Side-chain requirements of a minibinder against a gammaproteobacterial orphan protein

The target is an orphan protein from Gammaproteobacteria, with the sequence: MIFKDKCIKLGLPEPQSYHNQANYVKYLLLQGLTFNTRKARFVGIHNLHSLISKLKRKGLPIETRHGAVWCPFTNTTPPQAVDIISMTPENLAEYQSKKSREEN

The starting design is a minibinder of 87 residues, with the sequence: NSRPARYLLELLDAMKRGGIRVDDYEPDDIADMFLNFVRNELGVNLSEREERRYRRFVEAFGRYYQRYAHLFGYDARRVARAFIRTQ

Computed backbone of the complex, before any changes:
């Protein structure tokens, strides 16, 4: 489902045996990485919109914008905008603190 | 320990090695990861009934973790051992 060799080629963490697509995308965002529709397709994820919606419903503070991004298939930057997702460092820290660490 | 309890402890060890924190995930996400781990890493073929039973077990662990992990310093293995004793 997720192509490990393509993840490595993009400099992304290798997916673990227990990752489904949603949990892998969540893992990337929790690492402070950005992601986008073109990188998603390259690694075998064809439903990024759906995964973003699911993750947002579960309370992950995802920032979404639209923009032109480099295409790993063609090694070009096509002008057609796609979804770009990230978590700001502030939202990431707040999310992880709120979940557990501050309650110690 | 039952089979799903042993598999849960193995998953938690694997997540720790991967730098993946249980407290970042909801009970249903942990159950999804568990079933994938059992199938893909452990190579165990589960019947539909076993999948439902295992999912319920792991989701219960996830809820137990959310409620009680603070008592164990968020040590997932210790929380899991305590949970298993309640089963």
């Amino acid at each position: 489902m997720i192509f490990k060799d393509k993840c490595i080629k993009l400099g992304l963490p290798e997916p673990q045996s227990y990752h489904n697509q949603a949990n892998y995308v969540k893992y990337l965002l929790l690492q402070g990485l950005t992601f986008n529709t073109r990188k998603a397709r390259f690694v075998g994820i064809h439903n990024l919109h759906s995964l973003i919606s699911k993750l947002k419903r579960k309370g992950l503070p995802i920032e979404t914008r639209h923009g032109a991004v480099w295409c790993p298939f063609t090694n070009t930057t096509p002008p057609q905008a796609v979804d770009i997702i990230s978590m700001t460092p502030e939202n990431l820290a707040e999310y992880q603190s709120k979940k557990s660490r501050e309650e110690n | 320990n039952s089979r799903p309890a042993r598999y849960l402890l193995e998953l938690l060890d694997a997540m720790k090695r991967g730098g993946i924190r249980v407290d970042d995930y909801e009970p249903d996400d942990i159950a999804d990861m568990f079933l994938n781990f059992v199938r893909n890493e452990l190579g165990v073929n589960l019947s539909e009934r076993e999948e439902r039973r295992y999912r319920r077990f792991v989701e219960a662990f996830g809820r137990y973790y959310q409620r009680y992990a603070h008592l164990f310093g968020y040590d997932a293995r210790r929380v899991a051992r305590a949970f298993i004793r309640t089963q």

All structures described here, and all judgments of how an edit affects binding, are computed rather than measured.

The first variant carries D23P, in a binder loop where Asp23 forms a hydrogen bond with Ser100 of the target. On assessment, the binder is predicted to outperform the starting design. Pro23 gives up the hydrogen bond and instead rests against the target's Lys99 and Ser100, while binder Tyr25 gains a contact with target Leu30. Proline restricts the backbone, so it may hold the loop in a shape that presents its neighbours well to the target. The edit is carried forward.

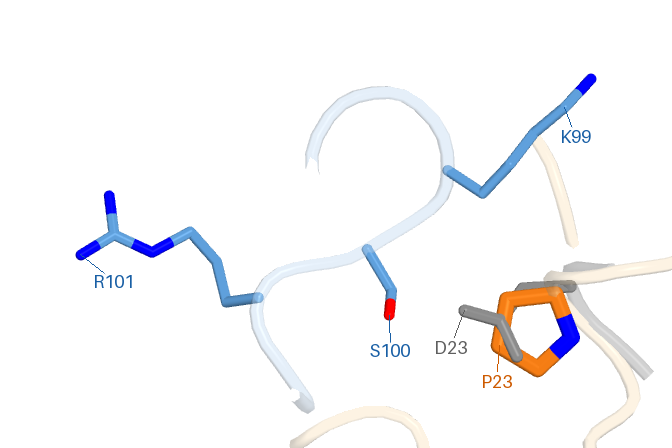
The D23P edit beside target Lys99, Ser100 and Arg101, with the old side chain in gray, the new one in orange and the target's residues in blue. Throughout, dashed lines are the polar contacts of just the one model drawn; some don't hold up in repeat predictions, and the text doesn't count them.

The edit G73H adds a side chain in another binder loop, where Gly73 only grazes the target's Glu102. The predicted affinity is essentially unaltered from that of the best design so far. His73 lies against Glu102, and binder Ala14 comes into contact with target Tyr18, but these additions apparently contribute little. Glycine is retained.

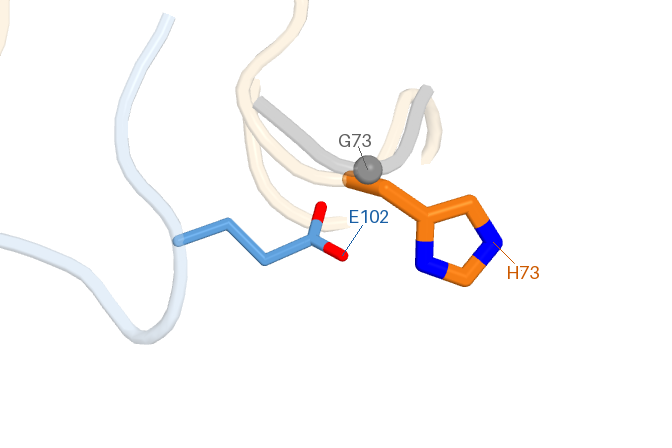
The G73H edit with target Glu102.

In the binder's first helix, M15L replaces a methionine that packs against the target's Tyr18. With this edit, the modelled hold of the binder on the target tightens. Leu15 meets the same tyrosine, and contacts appear elsewhere: binder Ala14 reaches target Tyr18, binder Arg21 lies against target Gln96, and binder Tyr74 forms a hydrogen bond to the backbone of target Arg101. Leucine is hydrophobic like methionine but has fewer rotatable bonds, so it may settle against the ring at a lower cost in freedom of movement. M15L joins D23P in the best design so far.

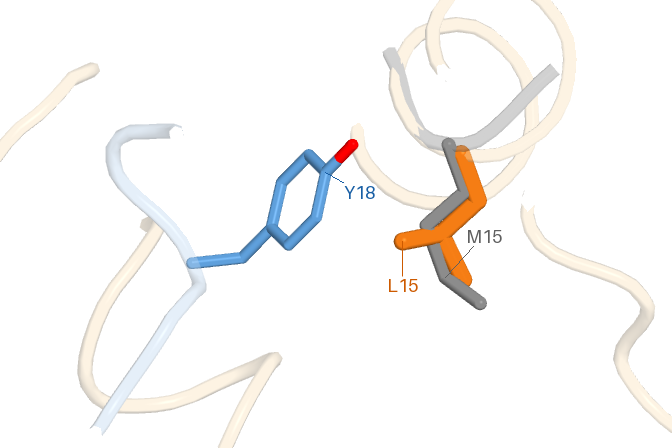
The M15L edit with target Tyr18.

The target's Tyr18 is also contacted by Phe37, in the binder's second helix, which F37L changes to a smaller, aliphatic residue. Adding this edit should make binding no different. Leu37 still lies against the tyrosine, which suggests that the position offers hydrophobic surface and does not depend on an interaction between two aromatic rings. Phe37 is kept.

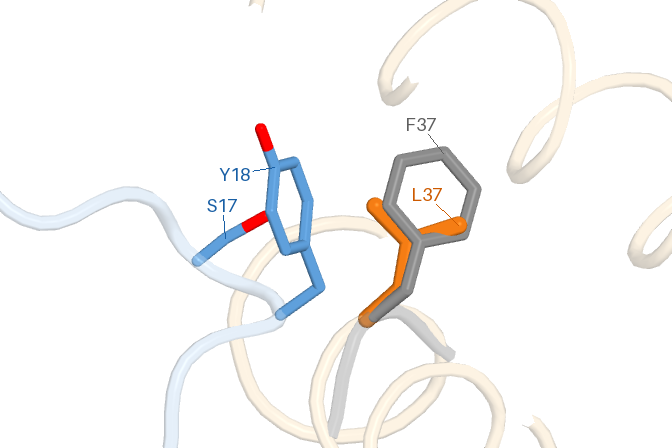
The F37L edit with target Ser17 and Tyr18.

The edit Y74F removes the hydroxyl from binder Tyr74, a loop residue that touches the target's Ser100 and Arg101 and is hydrogen bonded to the backbone of the latter. Once it is introduced, the predicted interaction persists much as before. Phe74 keeps the contact with Ser100 but no longer engages Arg101. The hydrogen bond therefore seems to be worth little, perhaps because water can satisfy the same groups. The edit is not adopted.

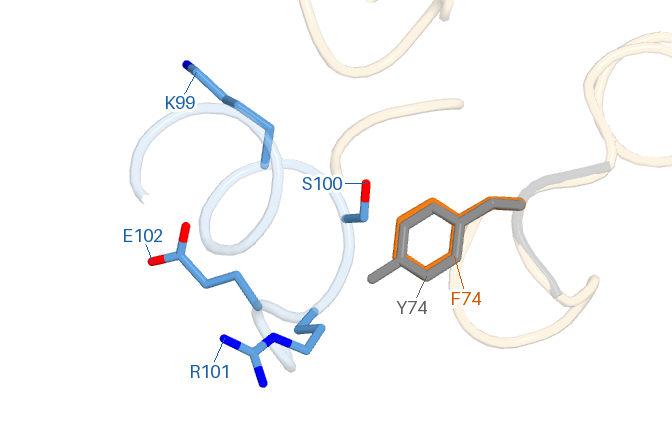
The Y74F edit with target Lys99, Ser100, Arg101 and Glu102.

The variant D24L alters a binder loop residue with several partners. Asp24 uses its backbone to form hydrogen bonds with the target's Lys26 and Tyr95, lies against target Leu30, Tyr95 and Gln96, and also has a hydrogen bond to that glutamine. In the computed assessment, this binder performs like the best design so far. Leu24 preserves the backbone bonds and the packing and reaches target Lys99, but it loses the hydrogen bond to Gln96. Binder Arg21 and Pro23 also lose their respective contacts with target Gln96 and Lys99. The gains and losses plausibly cancel, and Asp24 stays.

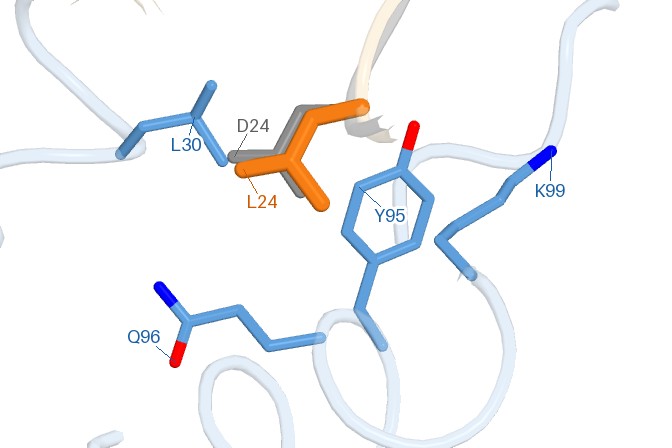
The D24L edit with target Leu30, Tyr95, Gln96 and Lys99.

The edit D24Y puts an aromatic ring in place of the same aspartate, whose backbone is bonded to target Lys26 and Tyr95. The predicted affinity is compromised. Tyr24 packs against the same target residues as leucine does, and the same neighbouring contacts disappear, but now the backbone bond to Tyr95 is lost too, as is the one from binder Gly18 to target Tyr27. Target Glu103 gains a salt bridge with binder Arg21 and contacts with binder Pro23 and Tyr74, evidently without making up the difference. The likely cause is that the bulky ring displaces the loop from its backbone hydrogen bonds. The edit is set aside.

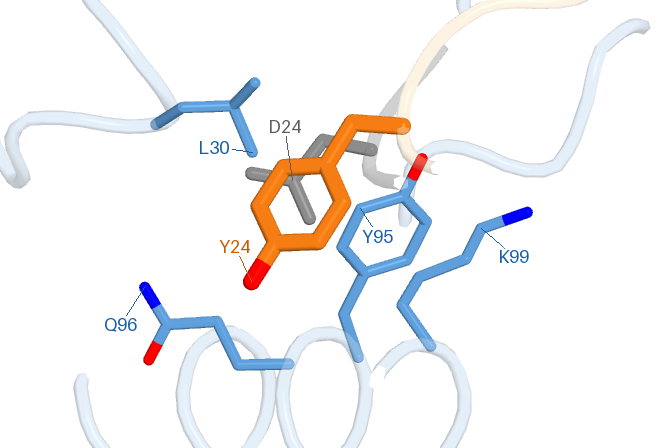
The D24Y edit with target Leu30, Tyr95, Gln96 and Lys99.

Earlier in that loop, I20V removes one carbon from binder Ile20, which touches both Tyr18 and Tyr27 of the target. With this edit, the binder's predicted hold is unchanged. Val20 reaches both rings, so a smaller branched hydrophobic residue appears sufficient. The design keeps isoleucine.

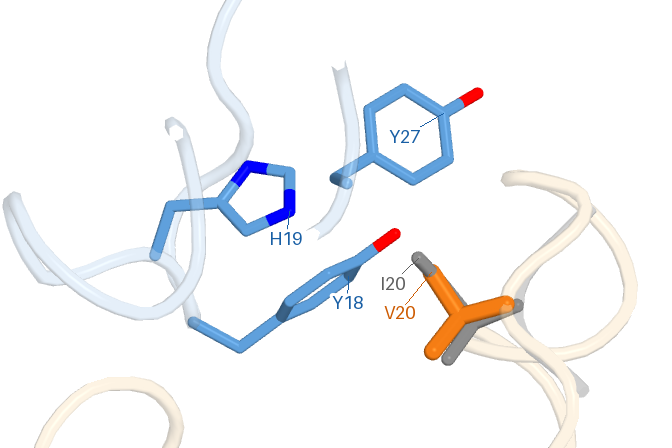
The I20V edit with target Tyr18, His19 and Tyr27.

In the binder's second helix, N36V exchanges a polar residue lying against target Tyr18 for a nonpolar one. The substitution is expected to leave binding about the same. Val36 makes the same contact, and the greater hydrophobicity brings no evident reward, possibly because the position is partly exposed to water. Asn36 remains.

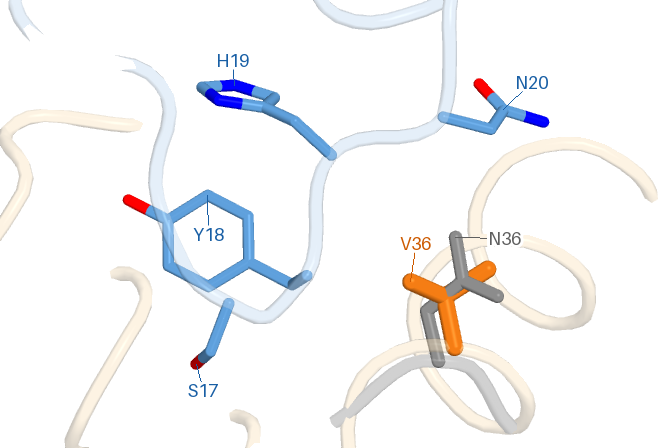
The N36V edit with target Ser17, Tyr18, His19 and Asn20.

The edit Y25K places a flexible, positively charged side chain where the binder's loop residue Tyr25 rests on Lys26 and Leu30 in a target helix. Once it is introduced, the predicted interaction weakens greatly. The variant cannot be placed reliably on the target, so its contacts are unknown. A tyrosine ring can cover both a leucine and the hydrocarbon stem of a lysine. The edit probably removes that cover while bringing a like charge close to target Lys26. It is not carried forward.

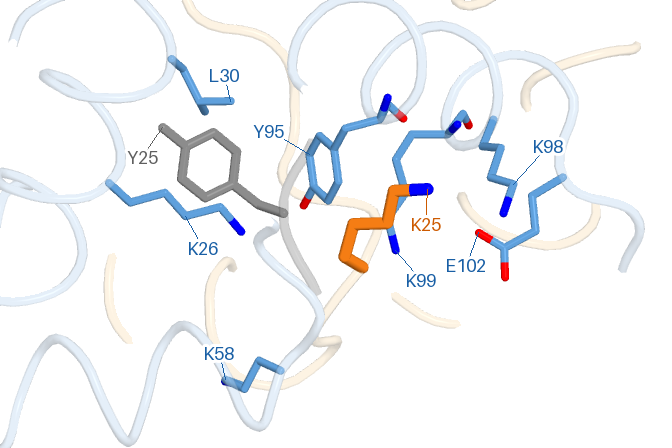
The Y25K variant laid onto the earlier design's pose, with target residues including Lys26, Leu30, Lys58, Tyr95 and Lys99.

With Y25I, the same binder tyrosine, packed against target Lys26 and Leu30, gives way to an uncharged, branched side chain. This binder is predicted to underperform the best design so far by a wide margin, and again no dependable bound arrangement emerges. Charge repulsion cannot explain both results at this position, and hydrophobicity alone is evidently insufficient. The simplest inference is that the site needs the reach and flat shape of tyrosine, although neither variant separates the role of the ring from that of its hydroxyl. Tyr25 is retained.

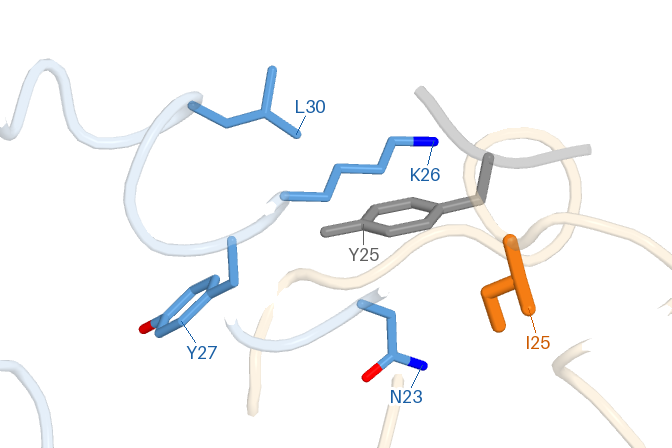
The Y25I edit with target Asn23, Lys26, Tyr27 and Leu30.

The edit D24E lengthens binder Asp24, the hydrogen-bonding partner of target Lys26, Tyr95 and Gln96, while keeping its charge. The computed affinity is effectively unaltered. Glu24 maintains these bonds and still touches target Leu30 and Tyr95. Neither it nor binder Arg21 now packs against Gln96, and binder Tyr74 loses its contact with target Ser100 and its bond to target Arg101. Glutamate and leucine both preserve the backbone bonds of position 24 whereas tyrosine does not, which suggests that those bonds matter more than the side chain's charge. The design continues with aspartate.

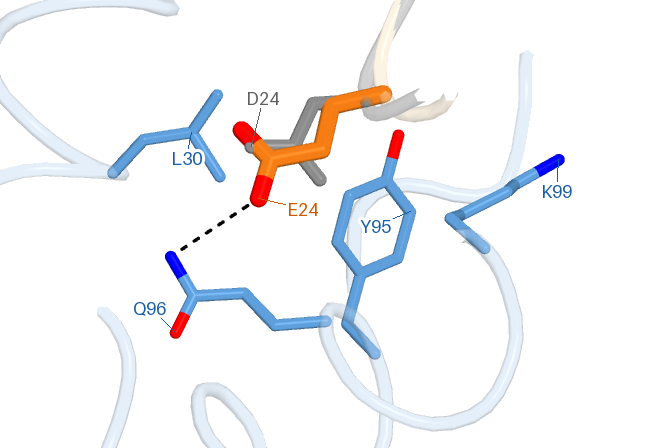
The D24E edit with target Leu30, Tyr95, Gln96 and Lys99.

The variant F37W enlarges the ring that binder Phe37 sets against target Tyr18. The modelled hold on the target stays about the same. Trp37 keeps this contact, while binder Ala14 parts from Tyr18 and binder Glu41 no longer packs against target Ser17. Since leucine, phenylalanine and tryptophan fare alike, the position seems to accept hydrophobic residues of quite different sizes. The edit is not taken up.

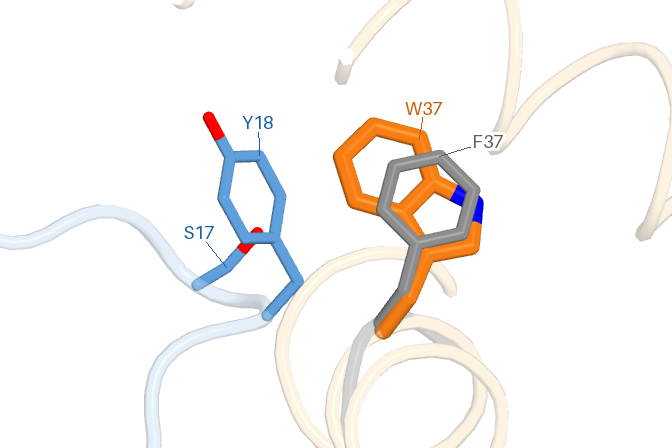
The F37W edit with target Ser17 and Tyr18.

In the binder's third helix, Q66R introduces a positive charge at a glutamine that has no persistent contact with the target. Adding it should make no appreciable difference to binding. Arg66 likewise finds no lasting partner, presumably because it lies outside the interface, and Gln66 is kept.

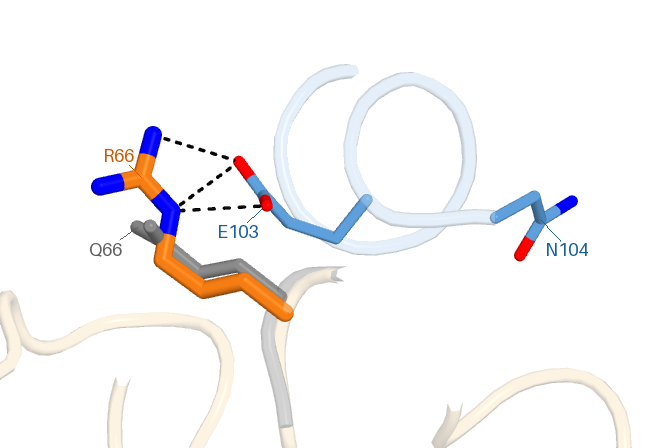
The Q66R edit with target Glu103 and Asn104.

The edit R63A removes a long, charged side chain from the same helix, where binder Arg63 makes no stable contact with the target. Once it is made, the computed interaction persists unaltered. Ala63 is also out of contact, consistent with this part of the helix contributing little to recognition. The best design so far stays as it is.

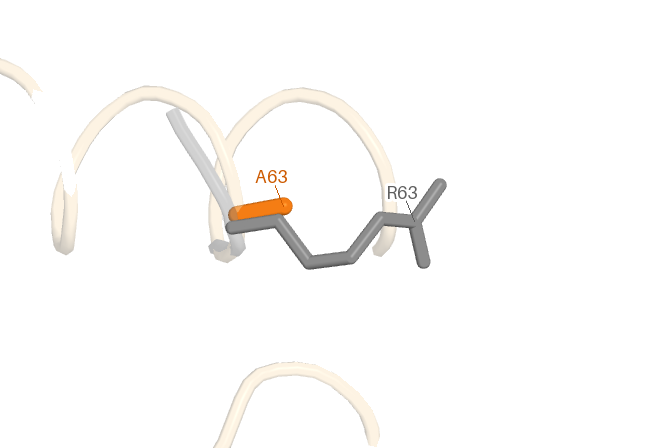
The R63A edit, with no target residue near enough to be drawn.

In the binder's second helix, E41N replaces a glutamate that both touches target Ser17 and forms a hydrogen bond with it. When assessed, the variant is predicted to perform like the best design so far. The shorter, neutral Asn41 keeps the contact without the hydrogen bond, which implies that this bond adds little net stability. Glu41 remains in place.

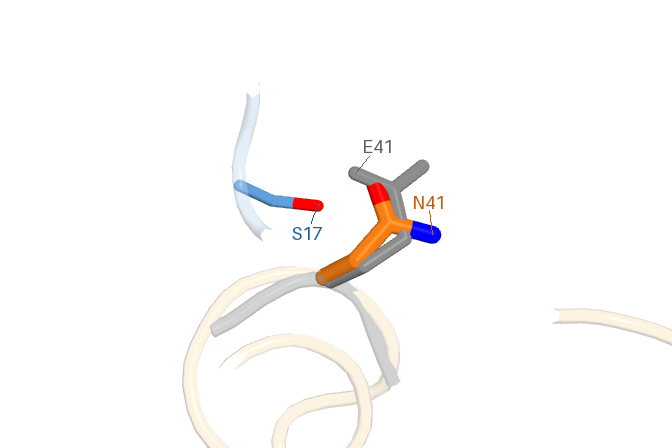
The E41N edit with target Ser17.

The edit L15F returns to the binder's first helix, where Leu15 lies against target Tyr18. The predicted affinity is about equal to that of the best design so far. Phe15 contacts the same tyrosine, with no apparent advantage from being aromatic. Both residues are less flexible than the original methionine, which may be why they serve similarly well. Leucine is retained.

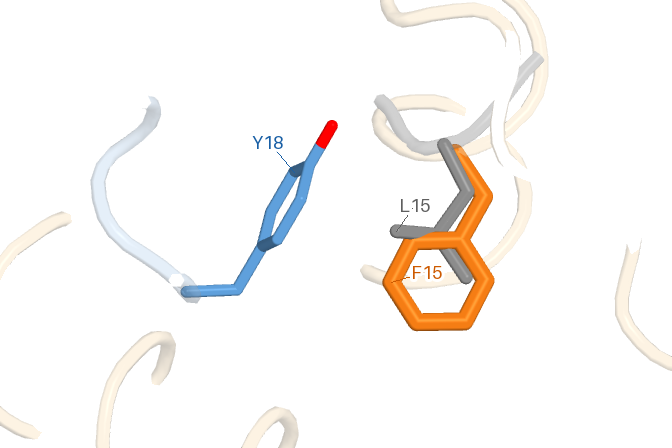
The L15F edit with target Tyr18.

The variant P23Y puts a large aromatic residue in place of the binder's loop proline, which in the best design so far touches target Lys99. With this edit, the predicted hold on the target loosens. Tyr23 is itself well connected: it lies against target Lys99, Ser100 and Glu103 and forms hydrogen bonds with target Gln96, Lys99 and Ser100. However, binder Asp24 loses both its backbone bond and its packing with target Tyr95, and binder Arg21 loses its contact with Gln96. As with D24Y, the new contacts seem to come at the expense of the loop's seating on Tyr95. Pro23 is kept.

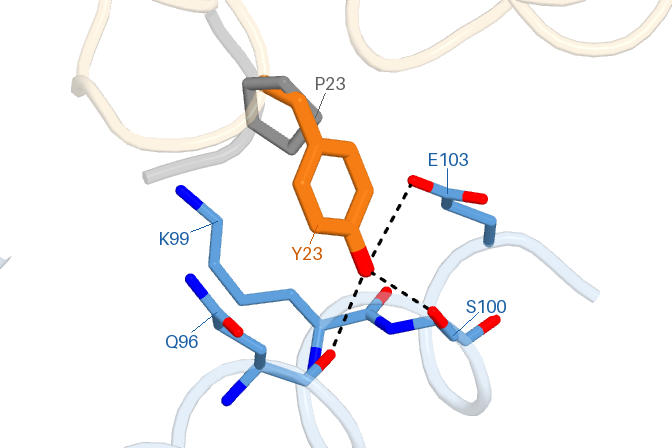
The P23Y edit with target Gln96, Lys99, Ser100 and Glu103.

The edit Y74M substitutes a flexible chain for binder Tyr74, which rests on target Ser100 and Arg101 and bonds to the arginine's backbone. Binding is expected to be no different. Met74 has no sustained contact with the target, so, taken with Y74F, the result suggests that the contacts of this position are dispensable. The edit is not adopted.

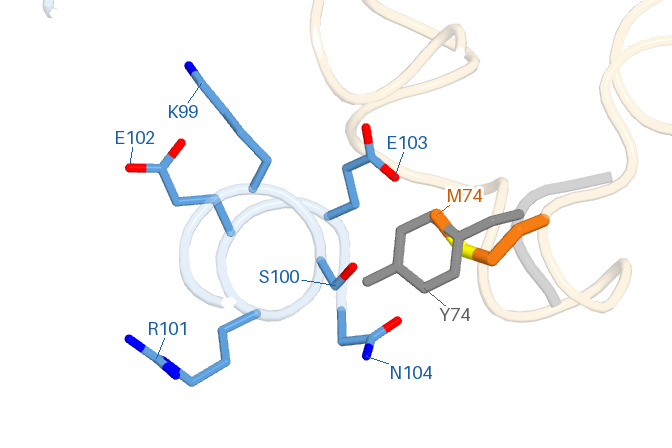
The Y74M edit with the target's residues from Lys99 to Asn104.

The best design overall carries D23P and M15L. It is predicted to bind far better than the starting design, and its interface is modelled with confidence. Its sequence is: NSRPARYLLELLDALKRGGIRVPDYEPDDIADMFLNFVRNELGVNLSEREERRYRRFVEAFGRYYQRYAHLFGYDARRVARAFIRTQ

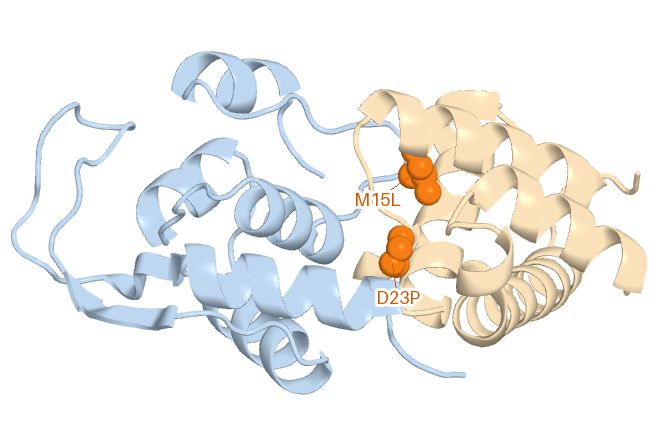
The whole final complex, with the target in pale blue, the binder in pale orange and the side chains changed by D23P and M15L as orange spheres.

The predictions favor, above all, a binder loop that sits closely against the target's helical residues Lys26, Leu30 and Tyr95. Binder position 25 is the most sensitive of those varied and is best left as tyrosine, since both lysine and isoleucine cause a large predicted loss. Position 23 does best with proline, probably because it sets the loop's shape. Position 24 accepts aspartate, glutamate or leucine, all of which keep its backbone bonded to target Lys26 and Tyr95. Nearby, binder Glu26 forms a salt bridge with target Lys99, binder Asp28 with target Lys58, and binder Asp29 with target Lys26 and Lys58. Acidic residues suit this lysine-rich surface, although no variant tests their contribution.

Around the target's Tyr18, the predictions favor a largely hydrophobic cluster on the binder: leucine or phenylalanine in preference to methionine at position 15, isoleucine or valine at 20, and leucine, phenylalanine or tryptophan at 37. Binder positions 36, 41, 63, 66, 73 and 74 are indifferent to the substitutions tried. The changes to avoid are the removal of the binder's Tyr25 ring and the placement of a residue as bulky as tyrosine at 23 or 24, where added contacts come with a lost backbone bond to target Tyr95 and weaker predicted binding.